The target was a bacterial AP-4-A phosphorylase, with this sequence: MSSHPHQDGKGQKVMKSIYAPWRMAYIKSGKAAGCVFCRESLRDESYVLLDGKTAFVMMNAYPYTNGHLMIIPFRHLSRLEDLDQEERLEIFSLLDFSVRVLKEALNPDGFNIGINLGRAAGAGIDDHLHIHVVPRWNGDTNFMSVVGDIRVIPDDILKSCEELKGYFSKYRQEE

The starting design was a minibinder of 70 residues: MSKEERDAEQAEHRKELLKLALKIKAAKEAGADPATVEEAAILLYNAQLEMNTNDKRYEEYVSELKKLLQ

Here is the predicted structure of the unmutated complex.
């Protein structure tokens, strides 16, 4: 429940999974309990920006920069070679669309796009594949590294999520 | 706002955040209350997230951080 442009104070823009109820039921529940990236096991669905047919787009809860999001296959798999052709095509389409949305919404100067495969590459979760999309601005830096070892939880990623959900609702119009 | 004006404003924000980060580090090394250091770090992180995208929220976080570090 949330309030926004309407006077009623409790409305929020409808961010619907226009195509998702059967996809949610289709997701295997094997290792889903305990995996933070299995769609049916998500602790907080408010971070989901778009459900596709084989993958979904979700805000990172600990973003490097504003707009840091991830593209995650519904299937619980860890290796690139295990992605099937439909997944590969849709993931790249979602990547392309995510970049366009972030350009329009945030006007960044560039992007880092990549996958951390394995813990040596910095993966915090290495048993469920996720592709990072990180907006960048010229001269940006991580000032938290200056402060040192402090764990930080961001205050209000959900406002950013709500704004971005509006942009992502257009994904299917370009099929 | 022109791209040049935006870039200049973002550069000033980076200078401001660097100074605040150094103040937090110094307070931490001087033995300041850990809860206060954590609160300051949260404010710094949120200001960093907004510095290129939302000037109003950035200024709110920075203002609160400066009050905390007085």
């Amino acid at each position: 429940m949330s309030s926004h442009p309407h006077q009623d104070g409790k409305g929020q823009k409808v961010m619907k999974s226009i195509y998702a109820p059967w996809r949610m039921a289709y997701i295997k529940s094997g290792k889903a309990a305990g995996c933070v990236f299995c769609r049916e096991s998500l602790r907080d669905e408010s971070y989901v920006l778009l459900d596709g047919k084989t993958a979904f787009v979700m805000m990172n809860a600990y973003p490097y920069t504003n707009g840091h999001l991830m593209i995650i296959p519904f299937r619980h798999l860890s290796r690139l070679e295990d992605l099937d052709q439909e997944e590969r095509l849709e993931i790249f389409s979602l990547l392309d669309f995510s970049v366009r949305v972030l350009k329009e919404a945030l006007n960044p100067d560039g992007f880092n796009i990549g996958i951390n495969l394995g813990r040596a590459a910095g993966a915090g979760i290495d048993d469920h594949l996720h592709i990072h999309v990180v907006p960048r601005w010229n001269g940006d830096t991580n000032f938290m590294s200056v402060v040192g070892d402090i764990r930080v939880i961001p205050d209000d990623i959900l406002k950013s999520c709500e704004e971005l959900k509006g942009y992502f609702s257009k994904y299917r119009q370009e099929e | 706002m022109s791209k040049e004006e935006r870039d200049a404003e973002q550069a000033e924000h980076r200078k401001e955040l660097l100074k605040l980060a150094l103040k937090i580090k110094a307070a931490k090394e001087a033995g300041a209350d850990p809860a206060t250091v954590e609160e300051a770090a949260i404010l710094l992180y949120n200001a960093q997230l907004e510095m290129n995208t939302n000037d109003k929220r950035y200024e709110e976080y920075v203002s609160e951080l400066k009050k905390l570090l007085q």

The site combined hydrophobic side chains, among them target F143, M144, V146, V147, I150 and V152, with polar side chains and exposed backbone. Binder helix 1 lay along target F143, V146 and V147, and its first turns paired with target D109. Helix 2 ran from target I150 past P154 and N142 to P63, and the following binder loop met target N66, L106 and W137. All structures and binding effects described here were predicted by computation, and none was measured. Each variant was made from the best design so far, called the reference, and compared with it.

The first variant carried V37→I in helix 2, where the valine only grazed target I150. The modelled interface improved, and the variant became the reference. Isoleucine made equally little contact with target I150, but elsewhere binder Y45 packed against target P63, binder R57 formed a salt bridge with target E163, and binder Y61 met target D156. The extra carbon may have adjusted how the helices sat, although the local contacts did not explain the gain.

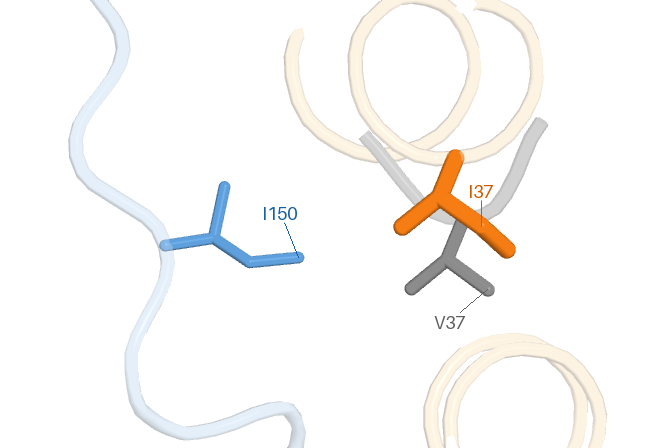
V37→I is shown beside target I150, with the old side chain gray, the new one orange and the target blue. Each close-up shows one of several predicted models, with close polar atoms joined by dashes; some don't hold up in repeat predictions, and the text doesn't count them.

H13→R and K23→R changed two helix 1 residues that had no lasting contact with the target. The pair was predicted to be tolerated, without benefit, and the reference was kept. Neither arginine found a steady partner on the target, which probably accounted for the indifference, though binder R57 gained a contact with target K159.

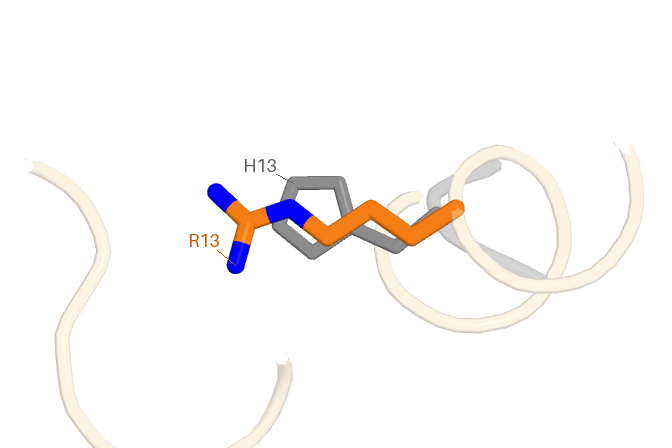
H13→R is shown with no target residue near enough to be drawn.

Next, L44→R replaced a leucine resting on target F143 and M144, while N52→I replaced a loop asparagine lying against target W137. The combination was predicted to be severely damaging and was discarded. The binder could no longer be placed reliably, so no new contacts could be assigned. Burying a charge against two hydrophobic side chains was a plausible cause, but the loop substitution may have contributed.

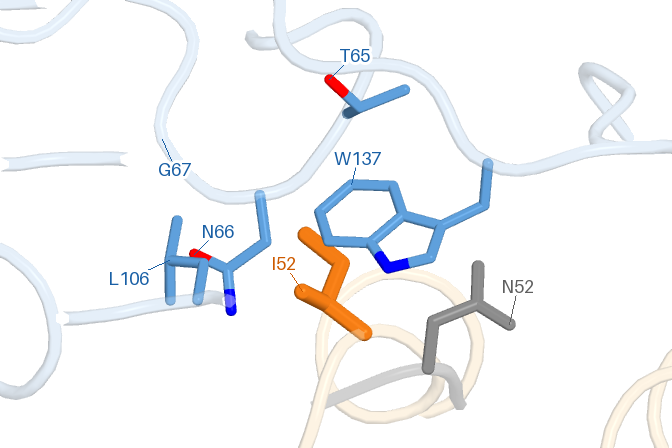
N52→I, laid onto the earlier pose, is shown near target N66, L106 and W137.

I42→S was combined with Q48→E. Binder I42 had touched target V152 and D155, and binder Q48 had hydrogen-bonded to target N142 and the backbone of F143 and M144. This variant was inferior by the score and was not retained. Serine still touched target V152 and added a bond to the backbone of I153, whereas glutamate kept the bond to target F143 but lost those to N142 and M144. A glutamine side chain both donates and accepts hydrogen bonds, while a carboxylate only accepts, so the missing donor may have mattered.

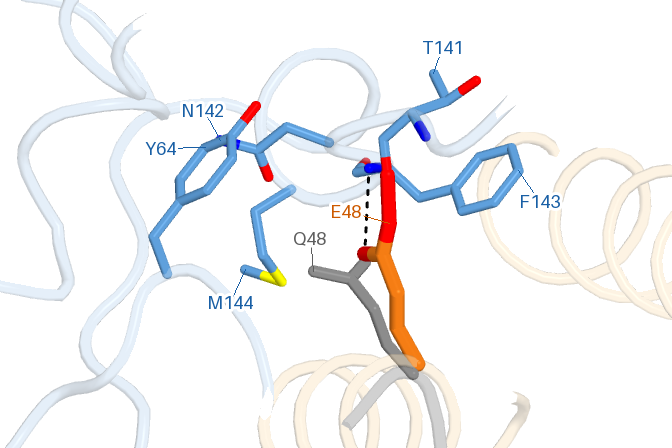
Q48→E is shown among target N142, F143 and M144.

In the variant with S2→T and E50→Q, the original serine had no steady target contact, and the glutamate lay at the edge of target N66 and S160. The change was computed to be favorable, and both substitutions were carried forward. Binder Q50 hydrogen-bonded to target D156 and S160, and binder R57 gained a salt bridge with the same aspartate. Since binder T2 remained unengaged, the likelier explanation was that a neutral amide suited the neighborhood of target D156 better than another negative charge did.

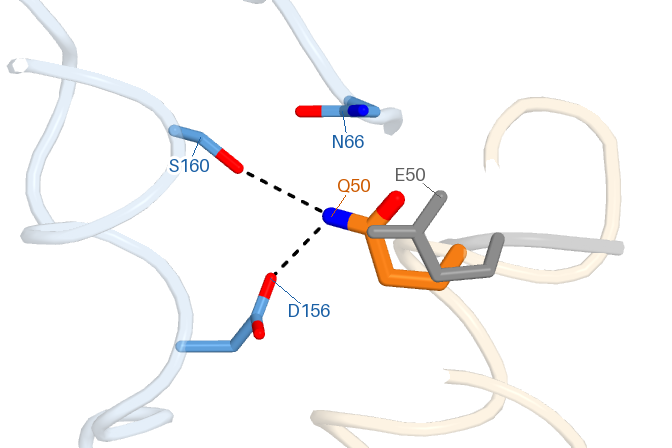
E50→Q is shown with target N66, D156 and S160.

N46→Y was tested alone. The asparagine had hydrogen-bonded to the side chain of target D155 and to the backbone of D155 and D156. The modelled interface deteriorated sharply, and the reference stood. Tyrosine kept the backbone bonds and added one to target I153, but the bond to the D155 side chain disappeared, as did the packing of binder Y45 on target P154. The position apparently suited a compact amide, with the bulky ring disturbing its neighbors.

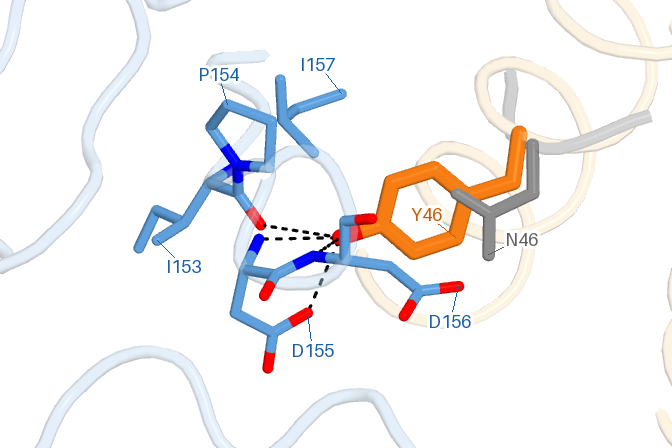
N46→Y is shown along target residues I153 to I157.

A21→I and I42→M altered one hydrophobic contact on each main helix, the alanine having touched target V146 and the isoleucine target V152. Together they were expected to hurt greatly, and neither was kept. The new residues also reached target F143 and I153, respectively, but the binder shifted, and its L18 and L22 lost contact with target V146. Added bulk at position 21 may have wedged helix 1 away, although the methionine could not be excluded as a cause.

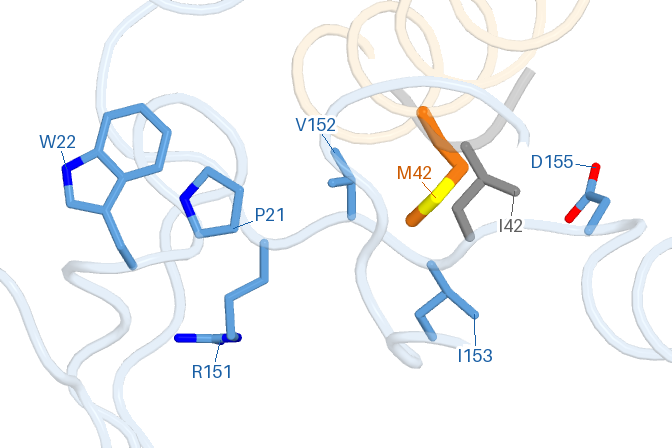
I42→M is shown near target V152, I153 and D155.

Another variant paired K23→E, at a position without steady target contact, with I42→T, at the contact with target V152. The modelled interface was about as good as before, so the reference was unchanged. Threonine stayed on target V152 and bonded to the backbone of I153, while binder N46 lost its bond to the side chain of target D155. Gains and losses may have cancelled, and position 42 seemed able to accept a smaller branched residue.

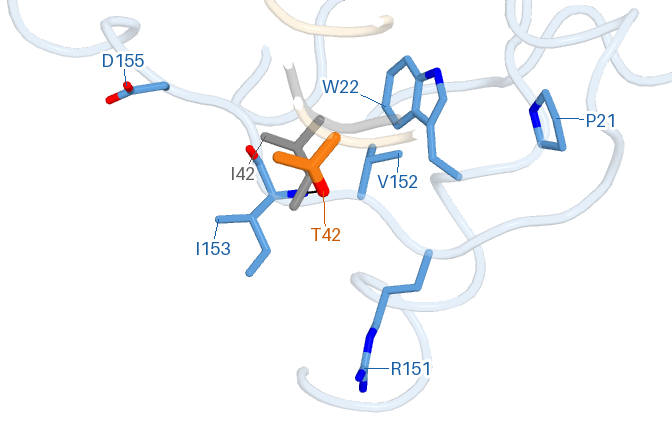
I42→T is shown with target V152, I153 and D155.

I24→H replaced a side chain lying on target V147, and T53→I replaced one that hydrogen-bonded to target N66 while touching L106 and W137. The result was computed to be highly unfavorable and was set aside. No dependable binding arrangement emerged. The first substitution put a polar ring at a hydrophobic contact and the second removed a bonding hydroxyl, so either could have been responsible.

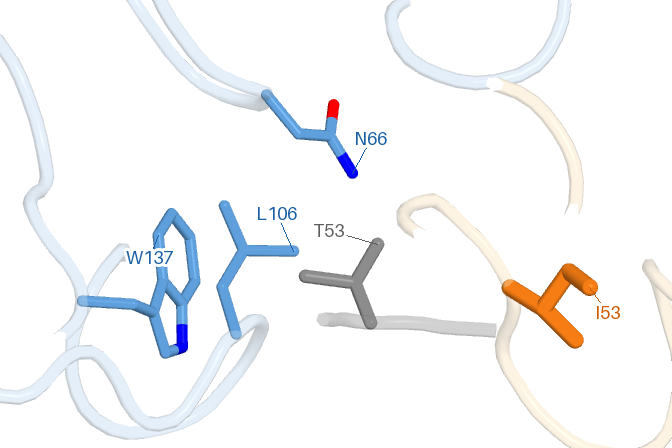
T53→I, superimposed on the earlier pose, is shown with target N66, L106 and W137.

A21→Y was tried with Q50→T. The alanine had sat against target V146, and the glutamine had bonded to target D156 and S160. By the score this variant was far inferior, and it was dropped. Tyrosine touched target F143 and V146, but the binder moved and its L18 lost both residues. Threonine scarcely reached target D156 and made neither hydrogen bond. Crowding at position 21 was again a reasonable inference, here confounded by the shorter reach of position 50.

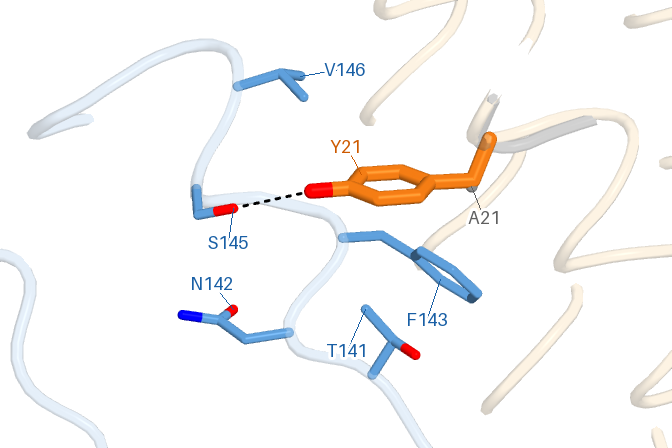
A21→Y is shown near target F143 and V146, with the old binder laid onto the new pose.

R14→F was then combined with N46→Y. The arginine had bonded to the backbone of target N138 and G139 and leaned on F143, while the asparagine had bonded to target D155 and D156. The pair was predicted to be very damaging, and the reference remained. Phenylalanine touched target T141 and F143 but could not replace the arginine's hydrogen bonds, and tyrosine bonded only to the backbone of target D155. Because N46→Y had been strongly unfavorable alone, the cost of R14→F could not be judged.

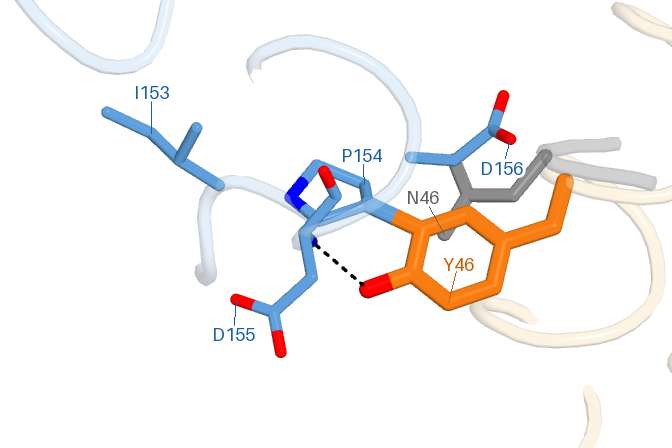
N46→Y is shown beside target I153, P154, D155 and D156.

Two helix 2 glutamines were exchanged in Q48→D and Q50→W. The first had bonded to target N142 and the F143 backbone, the second to target D156 and S160. A large deterioration of the modelled interface followed, and both glutamines were retained. Aspartate merely touched target F143, while tryptophan lay on target D156 and bonded to the D155 backbone. Losing both sets of amide hydrogen bonds probably explained the result, in unknown proportions.

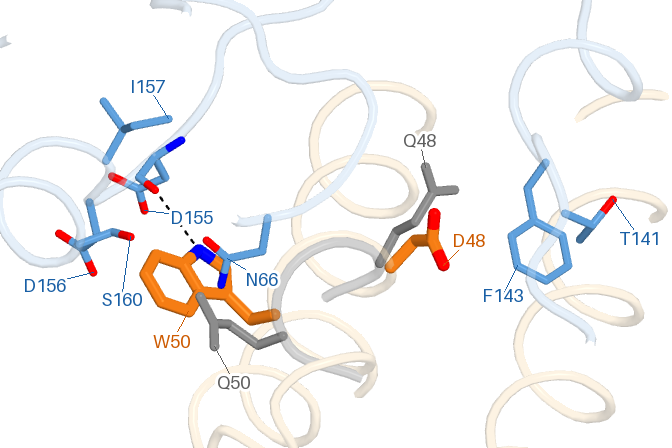
Q50→W and Q48→D are shown with target F143, D155, D156 and S160.

K28→L removed a lysine that bonded to the backbone of target V147, and I42→V shortened the side chain on target V152. The substitutions were computed to be roughly neutral and were not adopted. Leucine packed against target I150, perhaps compensating for the lost hydrogen bond, and valine preserved the contact with target V152.

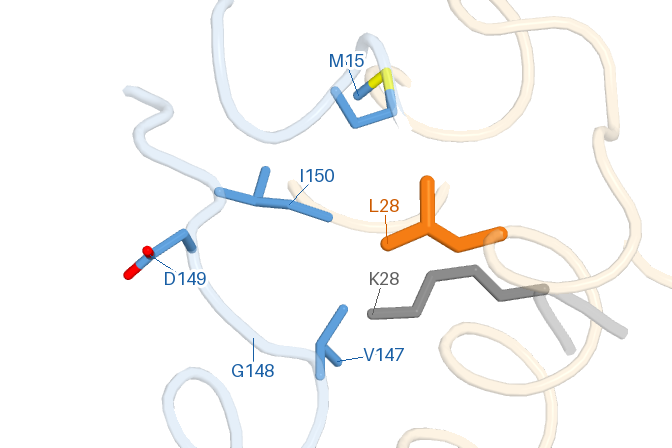
K28→L is shown near target residues V147 to I150.

K19→P was introduced together with M51→S. The lysine, in helix 1, had no persistent target contact, whereas the methionine, in helix 2, had touched target F143. This variant was predicted to be advantageous and became the reference. Neither new residue engaged the target steadily. Elsewhere, binder K3 regained a salt bridge with target D109, although the like-charged binder D7 also came close to it. These contacts did not clearly explain the gain, particularly as proline usually disrupts a helix, and neither substitution could be credited alone.

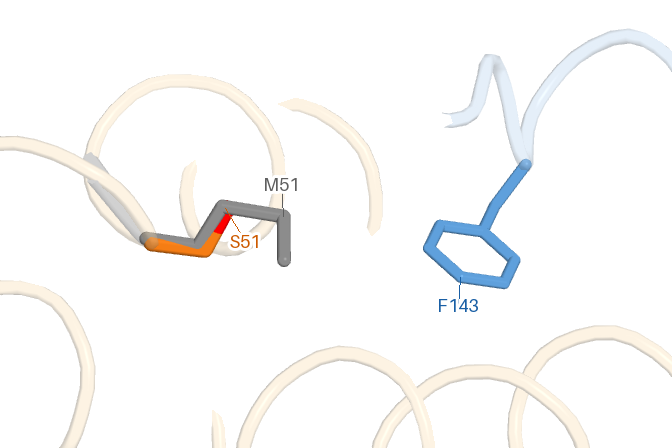
M51→S is shown beside target F143.

The single substitution Q10→L changed a helix 1 glutamine that just brushed target W137. It was expected neither to help nor to hurt appreciably, and the reference was kept. Leucine did pack against the tryptophan, but this additional hydrophobic contact seemed to be worth little.

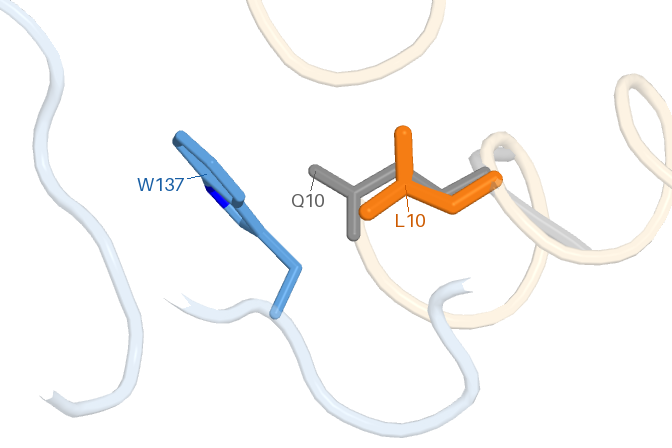
Q10→L is shown next to target W137.

R14→F was also paired with L49→F. The arginine had bonded to the backbone of target N138 and G139, and the leucine had nestled among target P63, T65, N66 and P154. The variant was computed to be strongly unfavorable and was rejected. Binder F14 touched target W137 and F143 without those bonds, and binder F49 extended to target I157 and S160. The binder shifted, and its K3 and R6 lost their salt bridges to target D109. A lost polar anchor, an oversized ring at position 49, or both may have displaced it.

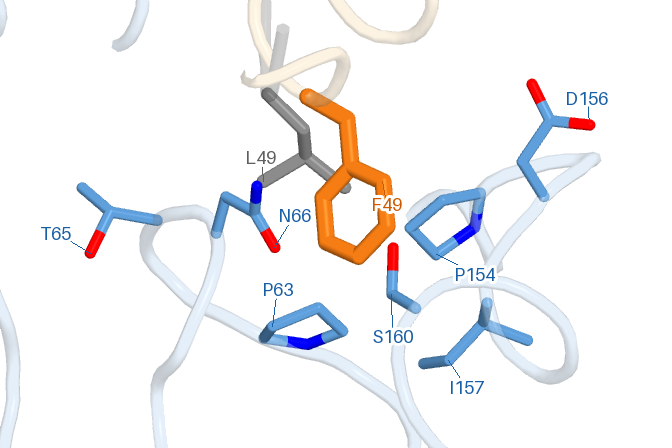
L49→F is shown among target P63, N66, P154, I157 and S160.

The best design overall carried S2→T, K19→P, V37→I, E50→Q and M51→S. It was far superior to the start by the score, and its interface was predicted with confidence. Its sequence was: MTKEERDAEQAEHRKELLPLALKIKAAKEAGADPATIEEAAILLYNAQLQSNTNDKRYEEYVSELKKLLQ

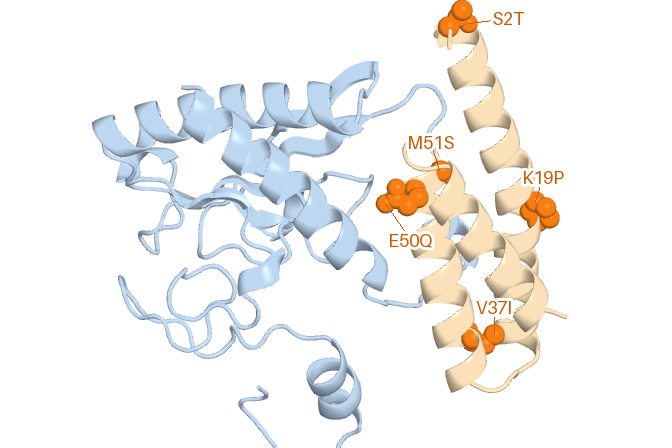
The final complex is shown with the target pale blue, the binder pale orange and the side chains that differ from the start as orange spheres.

The predictions favored a binder that covered target F143, M144, V146 and V147 with aliphatic side chains: L17, L18, L22, I24 and L44, with a small alanine at position 21. Binder Y45 and L49 extended this packing to target P63 and P154. Around it, the favored polar residues were binder R14 for the backbone of target N138 and G139, binder Q48 for target N142, and binder T53 for target N66. The acidic target D155 and D156 were best met by the neutral amides of binder N46 and Q50, supported by R57. Among these residues, only N46 had its importance isolated by a single substitution.

Binder positions 10, 13, 23 and 28 appeared permissive, and position 42 accepted valine or threonine. The predictions disfavored tyrosine at position 46 and, on the evidence of paired substitutions, bulk at 21 or 49, charge at 44, an acid at 48 or 50, histidine at 24, and the loss of hydrogen-bonding groups at 14 or 53. Larger side chains often made new contacts while established ones were lost, so the predictions favored close fit and well-matched polar groups over added size.